Interviewer: What is the target, and where does the binder sit?

Designer: It is a DSBA oxidoreductase from Streptomyces. An antibody Fv is modelled against a patch of helices and loops that mixes hydrophobic and charged residues. All structures and binding effects here are computed, and none is measured.

Interviewer: Here are the sequences, numbered sequentially along each chain.

Target: MTMSESSPAAAAAPVLDVWCELQCPDCRTALDDLRALRARYGDRLELRLRHFPLEKHRHSFAAAQAAEEALEQEQGWAYVEAVLGRVEELDRRGEPFLIEVARELGLDAEEFDTALIDGRHILIVDADHAEGKAIGVTGTPTYVIGGERLDGGKSQEGLRERIEEIADRLLAARED

Starting design: VH: QVQLQESGPGLVKPSQTLSLTCSFSGFSLSSTDVAVGWIRQPSGKGLEWLAYIYRRGDADYNPSLKSRLTISKDTSKNQVSLKITSVTAADTAVYFCARARGGILDYWGQGTLVTVSS VL: DIQMTQSTSSLSASVGDRVTITCRASQRVWFYLAWYQQKPGKAVKLLIYYINNLQSGVPSRFSGSGSGTDYTLTISSLQQEDFATYFCQQGYVEPTTFGQGTKLEIK

This is the structural model for those sequences.
């Protein structure tokens, strides 16, 4: 009936960009912090997957495309966690493993198979990689929040706390 | 612009070591996550991949030739070198260097002919 | 090893013709399929990467497609400069492998 008056206070949630690739053991280690951030902030902090496949990791580019397909099917982080939790199987089995994980999660595995042949996600993955390079990403995981880049490569000590500090500041600013 | 250029000895005697150098510009292995590799083509025949070298210096070799191949890089000179030991007439070919990204060879040199003959 | 087969070694055509060159992989290579053009004494040129993506600077008359393990390079209206040898390549597993080549000759 009466349209709600739009309010400037309905600003979008702060975003934590997570630059990641799915054959990276350090990205697997980072999952604990990502789970903690999700539990603490819920929808008040958007965790956004950003792709940074590495040339030396034979399957990381395909895994990034598969993660995009899972994001389109609204289970992107569930997919990423499942693949990273079994990174040794991705290393050994390659693209068939990516399809199996989709099936295990109840996703449309035929659509995953098609996506890894028709290249529908190549441009998105390439664009993420180019942007990561432009902002100084050299390894994974790398976090960006509030314009600050935080490198989580060899050590992730203190990074969650720093992310929380920035997120809390950004959320407090929205209340004004 | 990305460019690659091969240099080699032209003529090598059997049993000697063949040494090739790829000089490239428009990218650096220290700052670009790509591979540089070597591919050869014997006269009238198909292309045969030999080796890749990556940013961190790790290498992959064609298993059929692995015992005879060494690939190395000099990042400060933007150069990649290939050595093939104990050459025979079967190693006579045009040798190309090329850049690889995601399994695809996006830029190639013009090639250099190497003839193995006594 | 994955074998790439181009069953046609040479093909004759006239300027203006639509030309199709085929390639078969001995097993799935997913999206890791590229096409190259080779002319004598010249650097090999990437035409198509990941089955159907046109490399920058390549004329739009070139296109690629694939179904199952069968892949196709199409030239929609052949030009004089297109007479060359064409190779497919798989980048899925090492050793990366190439088709034998198809030489496109003027009729």
């Amino acid at each position: 009936m009466t349209m709600s008056e739009s309010s400037p206070a309905a600003a979008a949630a702060p975003v934590l960009d997570v630059w990641c690739e799915l054959q990276c053991p350090d990205c697997r280690t980072a999952l604990d912090d990502l789970r903690a951030l999700r539990a603490r902030y819920g929808d008040r902090l958007e965790l956004r997957l950003r792709h940074f496949p590495l040339e030396k990791h034979r399957h990381s580019f395909a895994a990034a495309q598969a993660a995009e397909e899972a994001l389109e099917q609204e289970q992107g982080w569930a997919y990423v966690e499942a693949v990273l939790g079994r990174v040794e199987e991705l290393d050994r089995r390659g693209e068939p493993f990516l399809i199996e994980v989709a099936r295990e999660l109840g996703l449309d595995a035929e659509e995953f198979d098609t996506a890894l042949i028709d290249g529908r996600h190549i441009l998105i993955v390439d664009a993420d990689h180019a942007e990561g390079k432009a902002i100084g990403v050299t390894g994974t995981p790398t976090y960006v929040i509030g314009g600050e880049r935080l490198d989580g490569g060899k050590s992730q000590e203190g990074l969650r706390e720093r992310i929380e500090e920035i997120a809390d500041r950004l959320l407090a600013a929205r209340e004004d | 612009q990305v460019q690659l250029q091969e240099s080699g000895p032209g003529l090598v005697k059997p049993s000697q070591t063949l040494s090739l150098t790829c000089s490239f510009s428009g990218f650096s292995l220290s700052s670009t996550d790509v591979a540089v590799g070597w591919i050869r083509q014997p006269s009238g025949k198909g292309l045969e991949w030999l080796a890749y070298i990556y940013r961190r210096g790790d290498a992959d070799y064609n298993p059929s030739l692995k015992s005879r191949l060494t690939i190395s890089k000099d990042t400060s000179k933007n150069q990649v070198s290939l050595k093939i030991t104990s050459v025979t007439a079967a190693d006579t070919a045009v040798y190309f260097c090329a850049r690889a990204r995601g399994g695809i060879l996006d830029y190639w040199g013009q090639g250099t002919l190497v003839t193995v003959s006594s | 090893d994955i074998q790439m087969t181009q069953s046609t070694s040479s093909l004759s055509a006239s300027v203006g013709d639509r030309v199709t060159i085929t390639c078969r992989a001995s097993q799935r290579v997913w999206f890791y399929l590229a096409w190259y053009q080779q002319k004598p004494g010249k650097a090999v040129k990437l035409l198509i990467y990941y089955i159907n993506n046109l490399q920058s600077g390549v004329p739009s008359r070139f296109s690629g497609s694939g179904s199952g393990t069968d892949y196709t390079l199409t030239i929609s209206s052949l030009q004089q400069e297109d007479f060359a040898t064409y190779f497919c390549q798989q980048g899925y597993v090492e050793p990366t492998t190439f088709g034998q080549g198809t030489k496109l000759e003027i009729k």

What happens with VH alanine 100 to arginine?

Designer: Ala100, in CDR-H3, only grazes target Glu55. The mutation is expected to reduce affinity sharply. No reliable complex emerges, so I can only infer that arginine is too long for this spot.

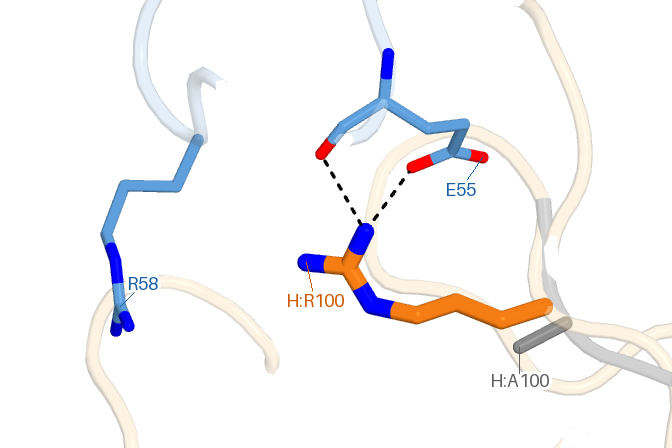
VH alanine 100 to arginine near target Glu55 and Arg58, with the old side chain gray, the new one orange and target residues blue. Each close-up shows one of several predicted models, with close polar atoms joined by dashes; the text follows the consensus of the predictions, so the two can differ.

Interviewer: And VL tryptophan 30 to methionine?

Designer: Trp30, in CDR-L1, rests against target Glu95, Pro96, Ile99 and Leu116. Predicted binding is far weaker, and the binder's placement becomes uncertain. A thin, flexible methionine probably cannot cover this largely hydrophobic patch as the broad ring does.

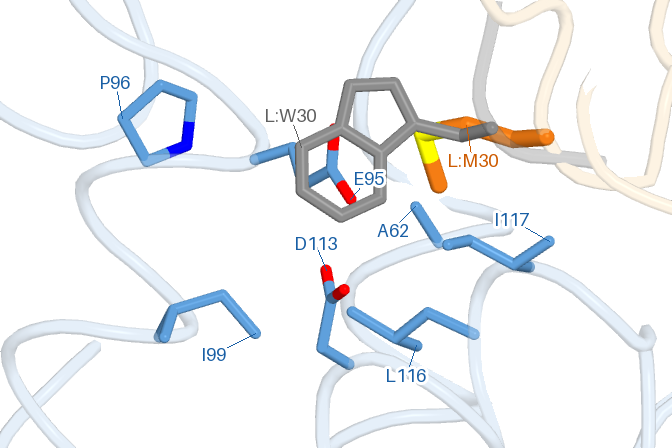
VL tryptophan 30 to methionine, with target Glu95, Pro96, Ile99 and Leu116.

Interviewer: What about VH glycine 102 to phenylalanine?

Designer: Gly102, in CDR-H3, hydrogen-bonds through its backbone to target Glu55. This variant comes out far ahead in the prediction and becomes the running best. Phe102 keeps that bond and nestles against target Pro53, Leu54, Glu55 and Phe61. Burying that surface likely outweighs a lost contact between VL Ile51 and target Ile117.

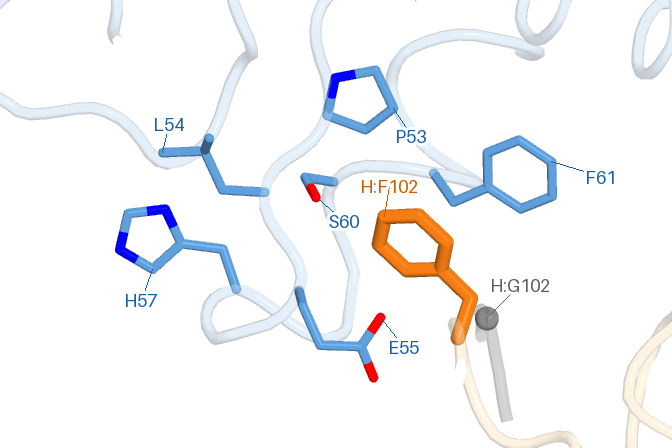
VH glycine 102 to phenylalanine, with target Pro53, Leu54, Glu55 and Phe61.

Interviewer: How about VH aspartate 33 to serine, VH aspartate 58 to proline and VL tyrosine 32 to arginine together?

Designer: VH Asp33 lies against target Glu55 and hydrogen-bonds to its backbone, VH Asp58 brushes target Lys56, and VL Tyr32 hydrogen-bonds to target Glu95. The predicted effect is strongly negative. VL Arg32 makes a salt bridge with target Glu95 and hydrogen bonds to the target's His59 and Arg58 backbone, but VH Ser33 keeps only faint contacts and VH Pro58 has no lasting one. The VH losses may dominate, though no mutation can be singled out.

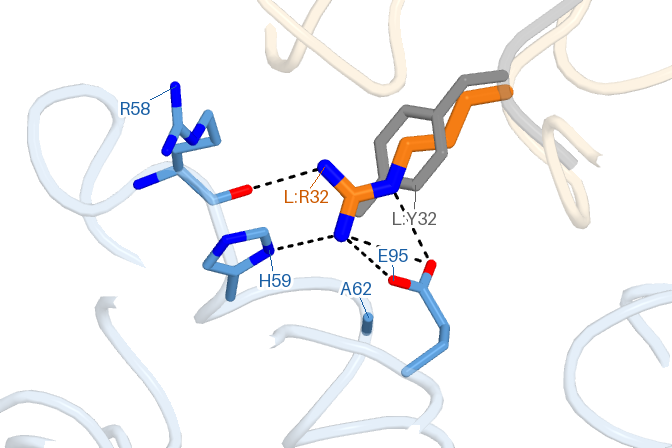
VL tyrosine 32 to arginine, with target Arg58, His59 and Glu95.

Interviewer: What does VL glutamate 94 to asparagine do?

Designer: In the running best, this CDR-L3 glutamate just reaches target Arg58. The variant is inferior by the score. Asn94 hydrogen-bonds to that arginine, but may not make up for the lost charge attraction in this setting.

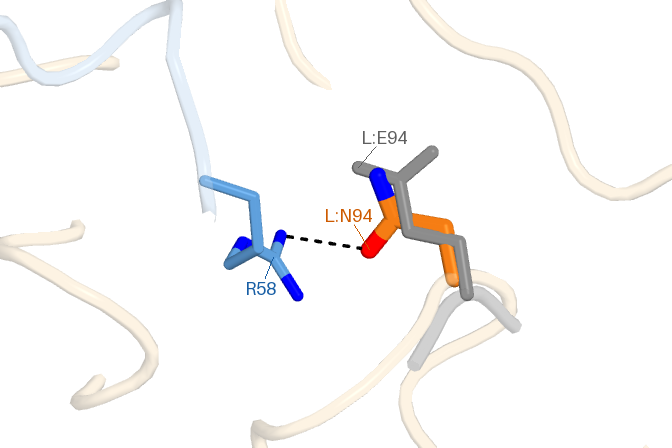
VL glutamate 94 to asparagine, with target Arg58.

Interviewer: Suppose we combine VH phenylalanine 102 to tyrosine, VH glycine 103 to leucine and VL tyrosine 32 to phenylalanine?

Designer: VH Phe102 covers the patch around target Pro53 and Phe61, VH Gly103 skims target Glu55, and VL Tyr32 hydrogen-bonds to target Glu95. The combination falls far behind in the prediction, with no dependable bound structure. A buried hydroxyl at VH 102, crowding at VH 103 or the missing hydroxyl at VL 32 could each contribute.

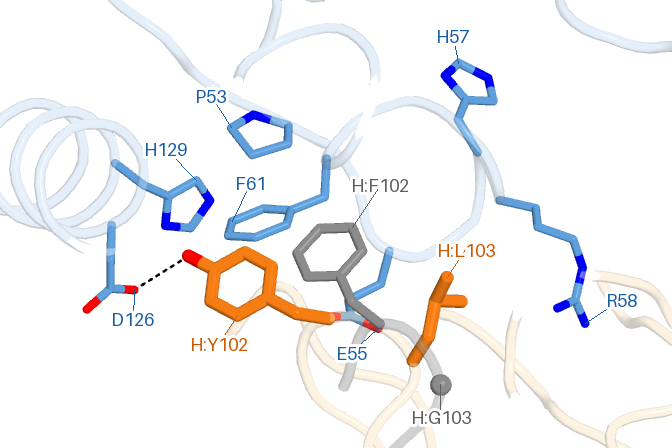
VH phenylalanine 102 to tyrosine and glycine 103 to leucine, with target Pro53, Glu55, Arg58 and Phe61.

Interviewer: And VH glycine 103 to asparagine alone?

Designer: Gly103 has just that light contact with target Glu55. Predicted binding is weaker. Asn103 merely grazes target Glu55 and Arg58, so the contacts don't explain it. Perhaps CDR-H3 needs glycine's small size or flexibility here.

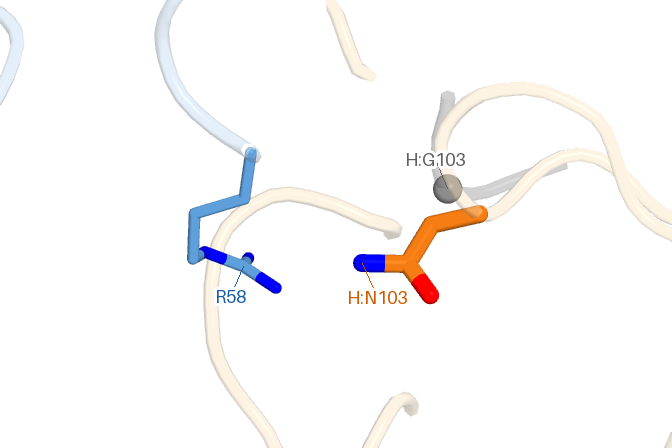
VH glycine 103 to asparagine, with target Arg58.

Interviewer: What about VL tyrosine 32 to glutamate?

Designer: This replaces the CDR-L1 tyrosine that hydrogen-bonds to target Glu95, and it is expected to reduce affinity. Glu32 puts a negative charge beside the target's glutamate, so repulsion is a likely cause.

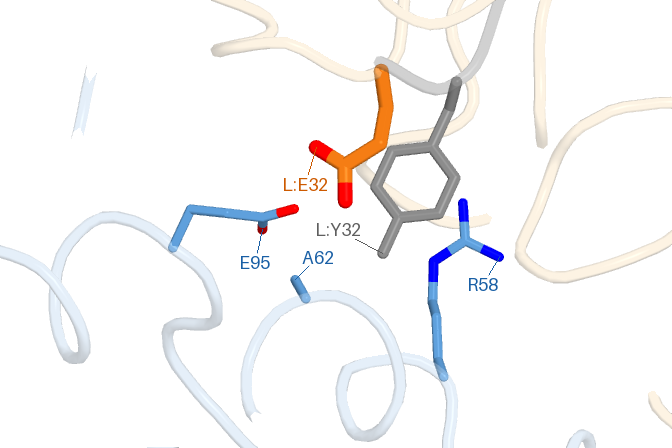
VL tyrosine 32 to glutamate, with target Arg58, Ala62 and Glu95.

Interviewer: How do VH aspartate 33 to lysine, VH alanine 35 to proline and VL phenylalanine 31 to methionine fare together?

Designer: In CDR-H1, Asp33 hydrogen-bonds to the backbone of target Glu55, a residue Ala35 lightly touches. VL Phe31 sits against target Phe61, Ala62 and Gln65. By the score, the variant is far inferior, and it cannot be placed with confidence. Charge reversal, backbone strain from proline and loss of the ring are all plausible causes.

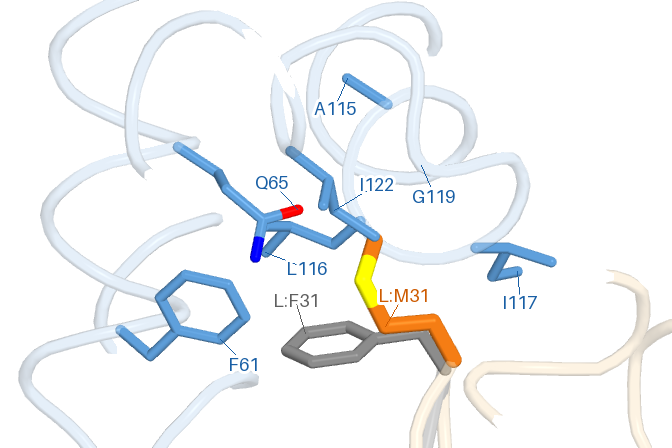
VL phenylalanine 31 to methionine, laid onto the earlier design's pose, with target Phe61, Gln65 and Leu116.

Interviewer: And VH arginine 56 to aspartate?

Designer: Arg56, in CDR-H2, holds its positive charge near target Lys56. The mutation is expected to enhance affinity, and it joins VH Phe102 in the running best. Asp56 lies against the lysine and forms a salt bridge, although VL Tyr92 loses a backbone hydrogen bond to target Arg58. Turning repulsion into attraction probably explains the gain.

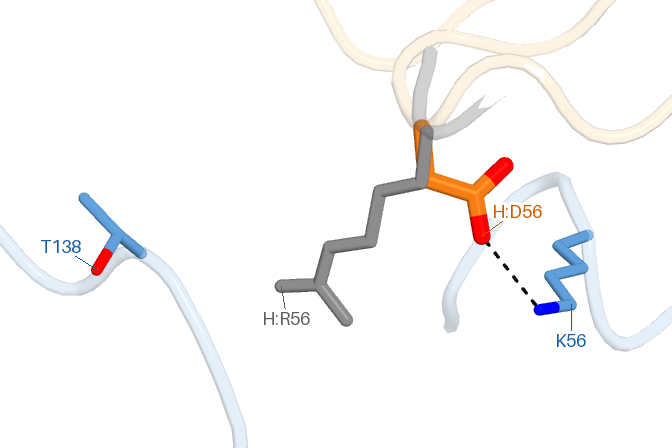
VH arginine 56 to aspartate, with target Lys56 and Thr138.

Interviewer: What does VL glutamate 94 to asparagine do on this background?

Designer: Here Glu94 has a salt bridge with target Arg58. Predicted binding is essentially unchanged, so glutamate stays. Asn94 hydrogen-bonds to the arginine, as now do the backbones of VL Gly91 and Tyr92. Those added bonds may offset the lost charge this time.

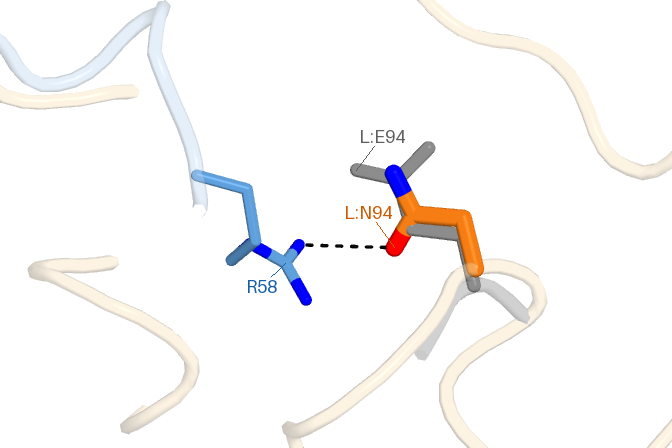
VL glutamate 94 to asparagine, beside target Arg58.

Interviewer: How about VH alanine 35 to serine?

Designer: Ala35 makes only glancing contact with target Glu55. The predicted effect is about neutral, and the running best stands. Ser35 fits against that glutamate and hydrogen-bonds to it, but the bond may only repay the cost of displacing water.

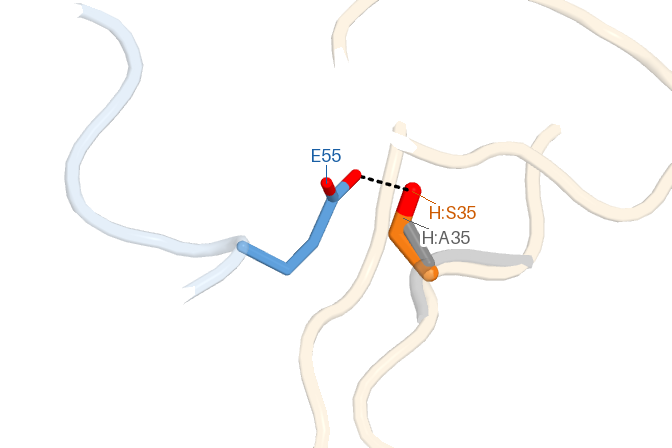
VH alanine 35 to serine, with target Glu55.

Interviewer: What if VH alanine 35 to serine comes with VH arginine 55 to serine and VL asparagine 53 to histidine?

Designer: VH Ala35 grazes target Glu55, VH Arg55 brushes target Thr138, and VL Asn53, in CDR-L2, has no consistent partner. This variant comes out ahead in the prediction, so all three enter the running best. VH Ser35 hydrogen-bonds to target Glu55, VH Ser55 makes no stable contact, and VL His53 skims target Asp118, Gly119 and Ile122. VH Asp33 leaves target Glu55 for contact with His129 and a salt bridge with Lys133, while VH Thr32 bonds backbone to backbone with target Glu55. Since Ser35 alone is neutral, the gain presumably needs one or both other mutations, perhaps through this rearrangement.

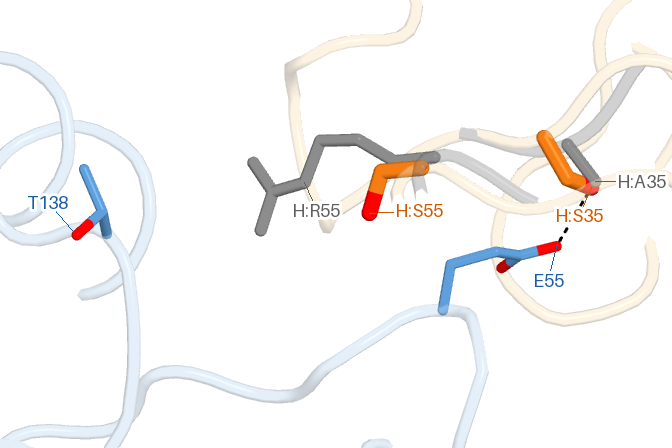
VH alanine 35 to serine and arginine 55 to serine, with target Glu55 and Thr138.

Interviewer: And VH aspartate 58 to glutamine?

Designer: Asp58, in CDR-H2, now rests against target Lys56 in a salt bridge. The variant comes out about level in the prediction and is not kept. Gln58 hardly reaches the lysine, and VH Asp56 loses its close packing there, but the charge on Asp56 may be enough.

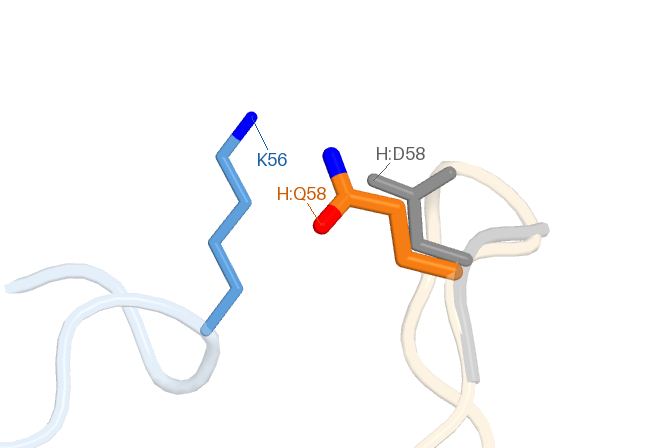
VH aspartate 58 to glutamine, with target Lys56.

Interviewer: Which design is best overall?

Designer: The one carrying VH Ser35, Ser55, Asp56 and Phe102 with VL His53. Its predicted binding is far stronger than the starting design's, and its interface is modelled with confidence.

Final design: VH: QVQLQESGPGLVKPSQTLSLTCSFSGFSLSSTDVSVGWIRQPSGKGLEWLAYIYSDGDADYNPSLKSRLTISKDTSKNQVSLKITSVTAADTAVYFCARARFGILDYWGQGTLVTVSS VL: DIQMTQSTSSLSASVGDRVTITCRASQRVWFYLAWYQQKPGKAVKLLIYYINHLQSGVPSRFSGSGSGTDYTLTISSLQQEDFATYFCQQGYVEPTTFGQGTKLEIK

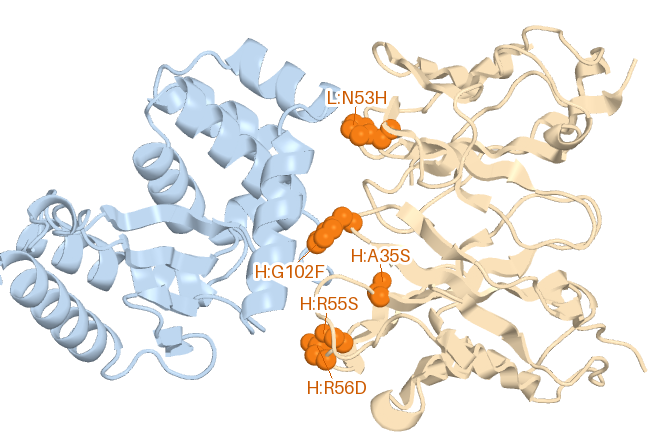
The whole final complex, with the target pale blue, the binder pale orange and side chains that differ from the start as orange spheres.

Interviewer: So what does this target want from a binder?

Designer: The predictions favor aromatic rings on its hydrophobic patches: VH Phe102 against target Pro53, Leu54 and Phe61, and VL Trp30 against target Pro96, Ile99 and Leu116. VL Phe31 and Tyr50 also cover target Phe61, though neither is varied alone.

Around those rings, they favor an acid at VH 56 facing target Lys56, tyrosine at VL 32 hydrogen-bonding to target Glu95, and glutamate at VL 94 near target Arg58, though that last preference depends on context. VH 35 accepts alanine or serine, and VH 58 tolerates glutamine alongside Asp56.

They disfavor like charges beside target Lys56 or Glu95, losing the ring at VL 30, and larger side chains at VH 100 or 103. An extra hydrogen bond alone does not ensure stronger predicted binding; the clearest gains come from covering hydrophobic surface and matching charge.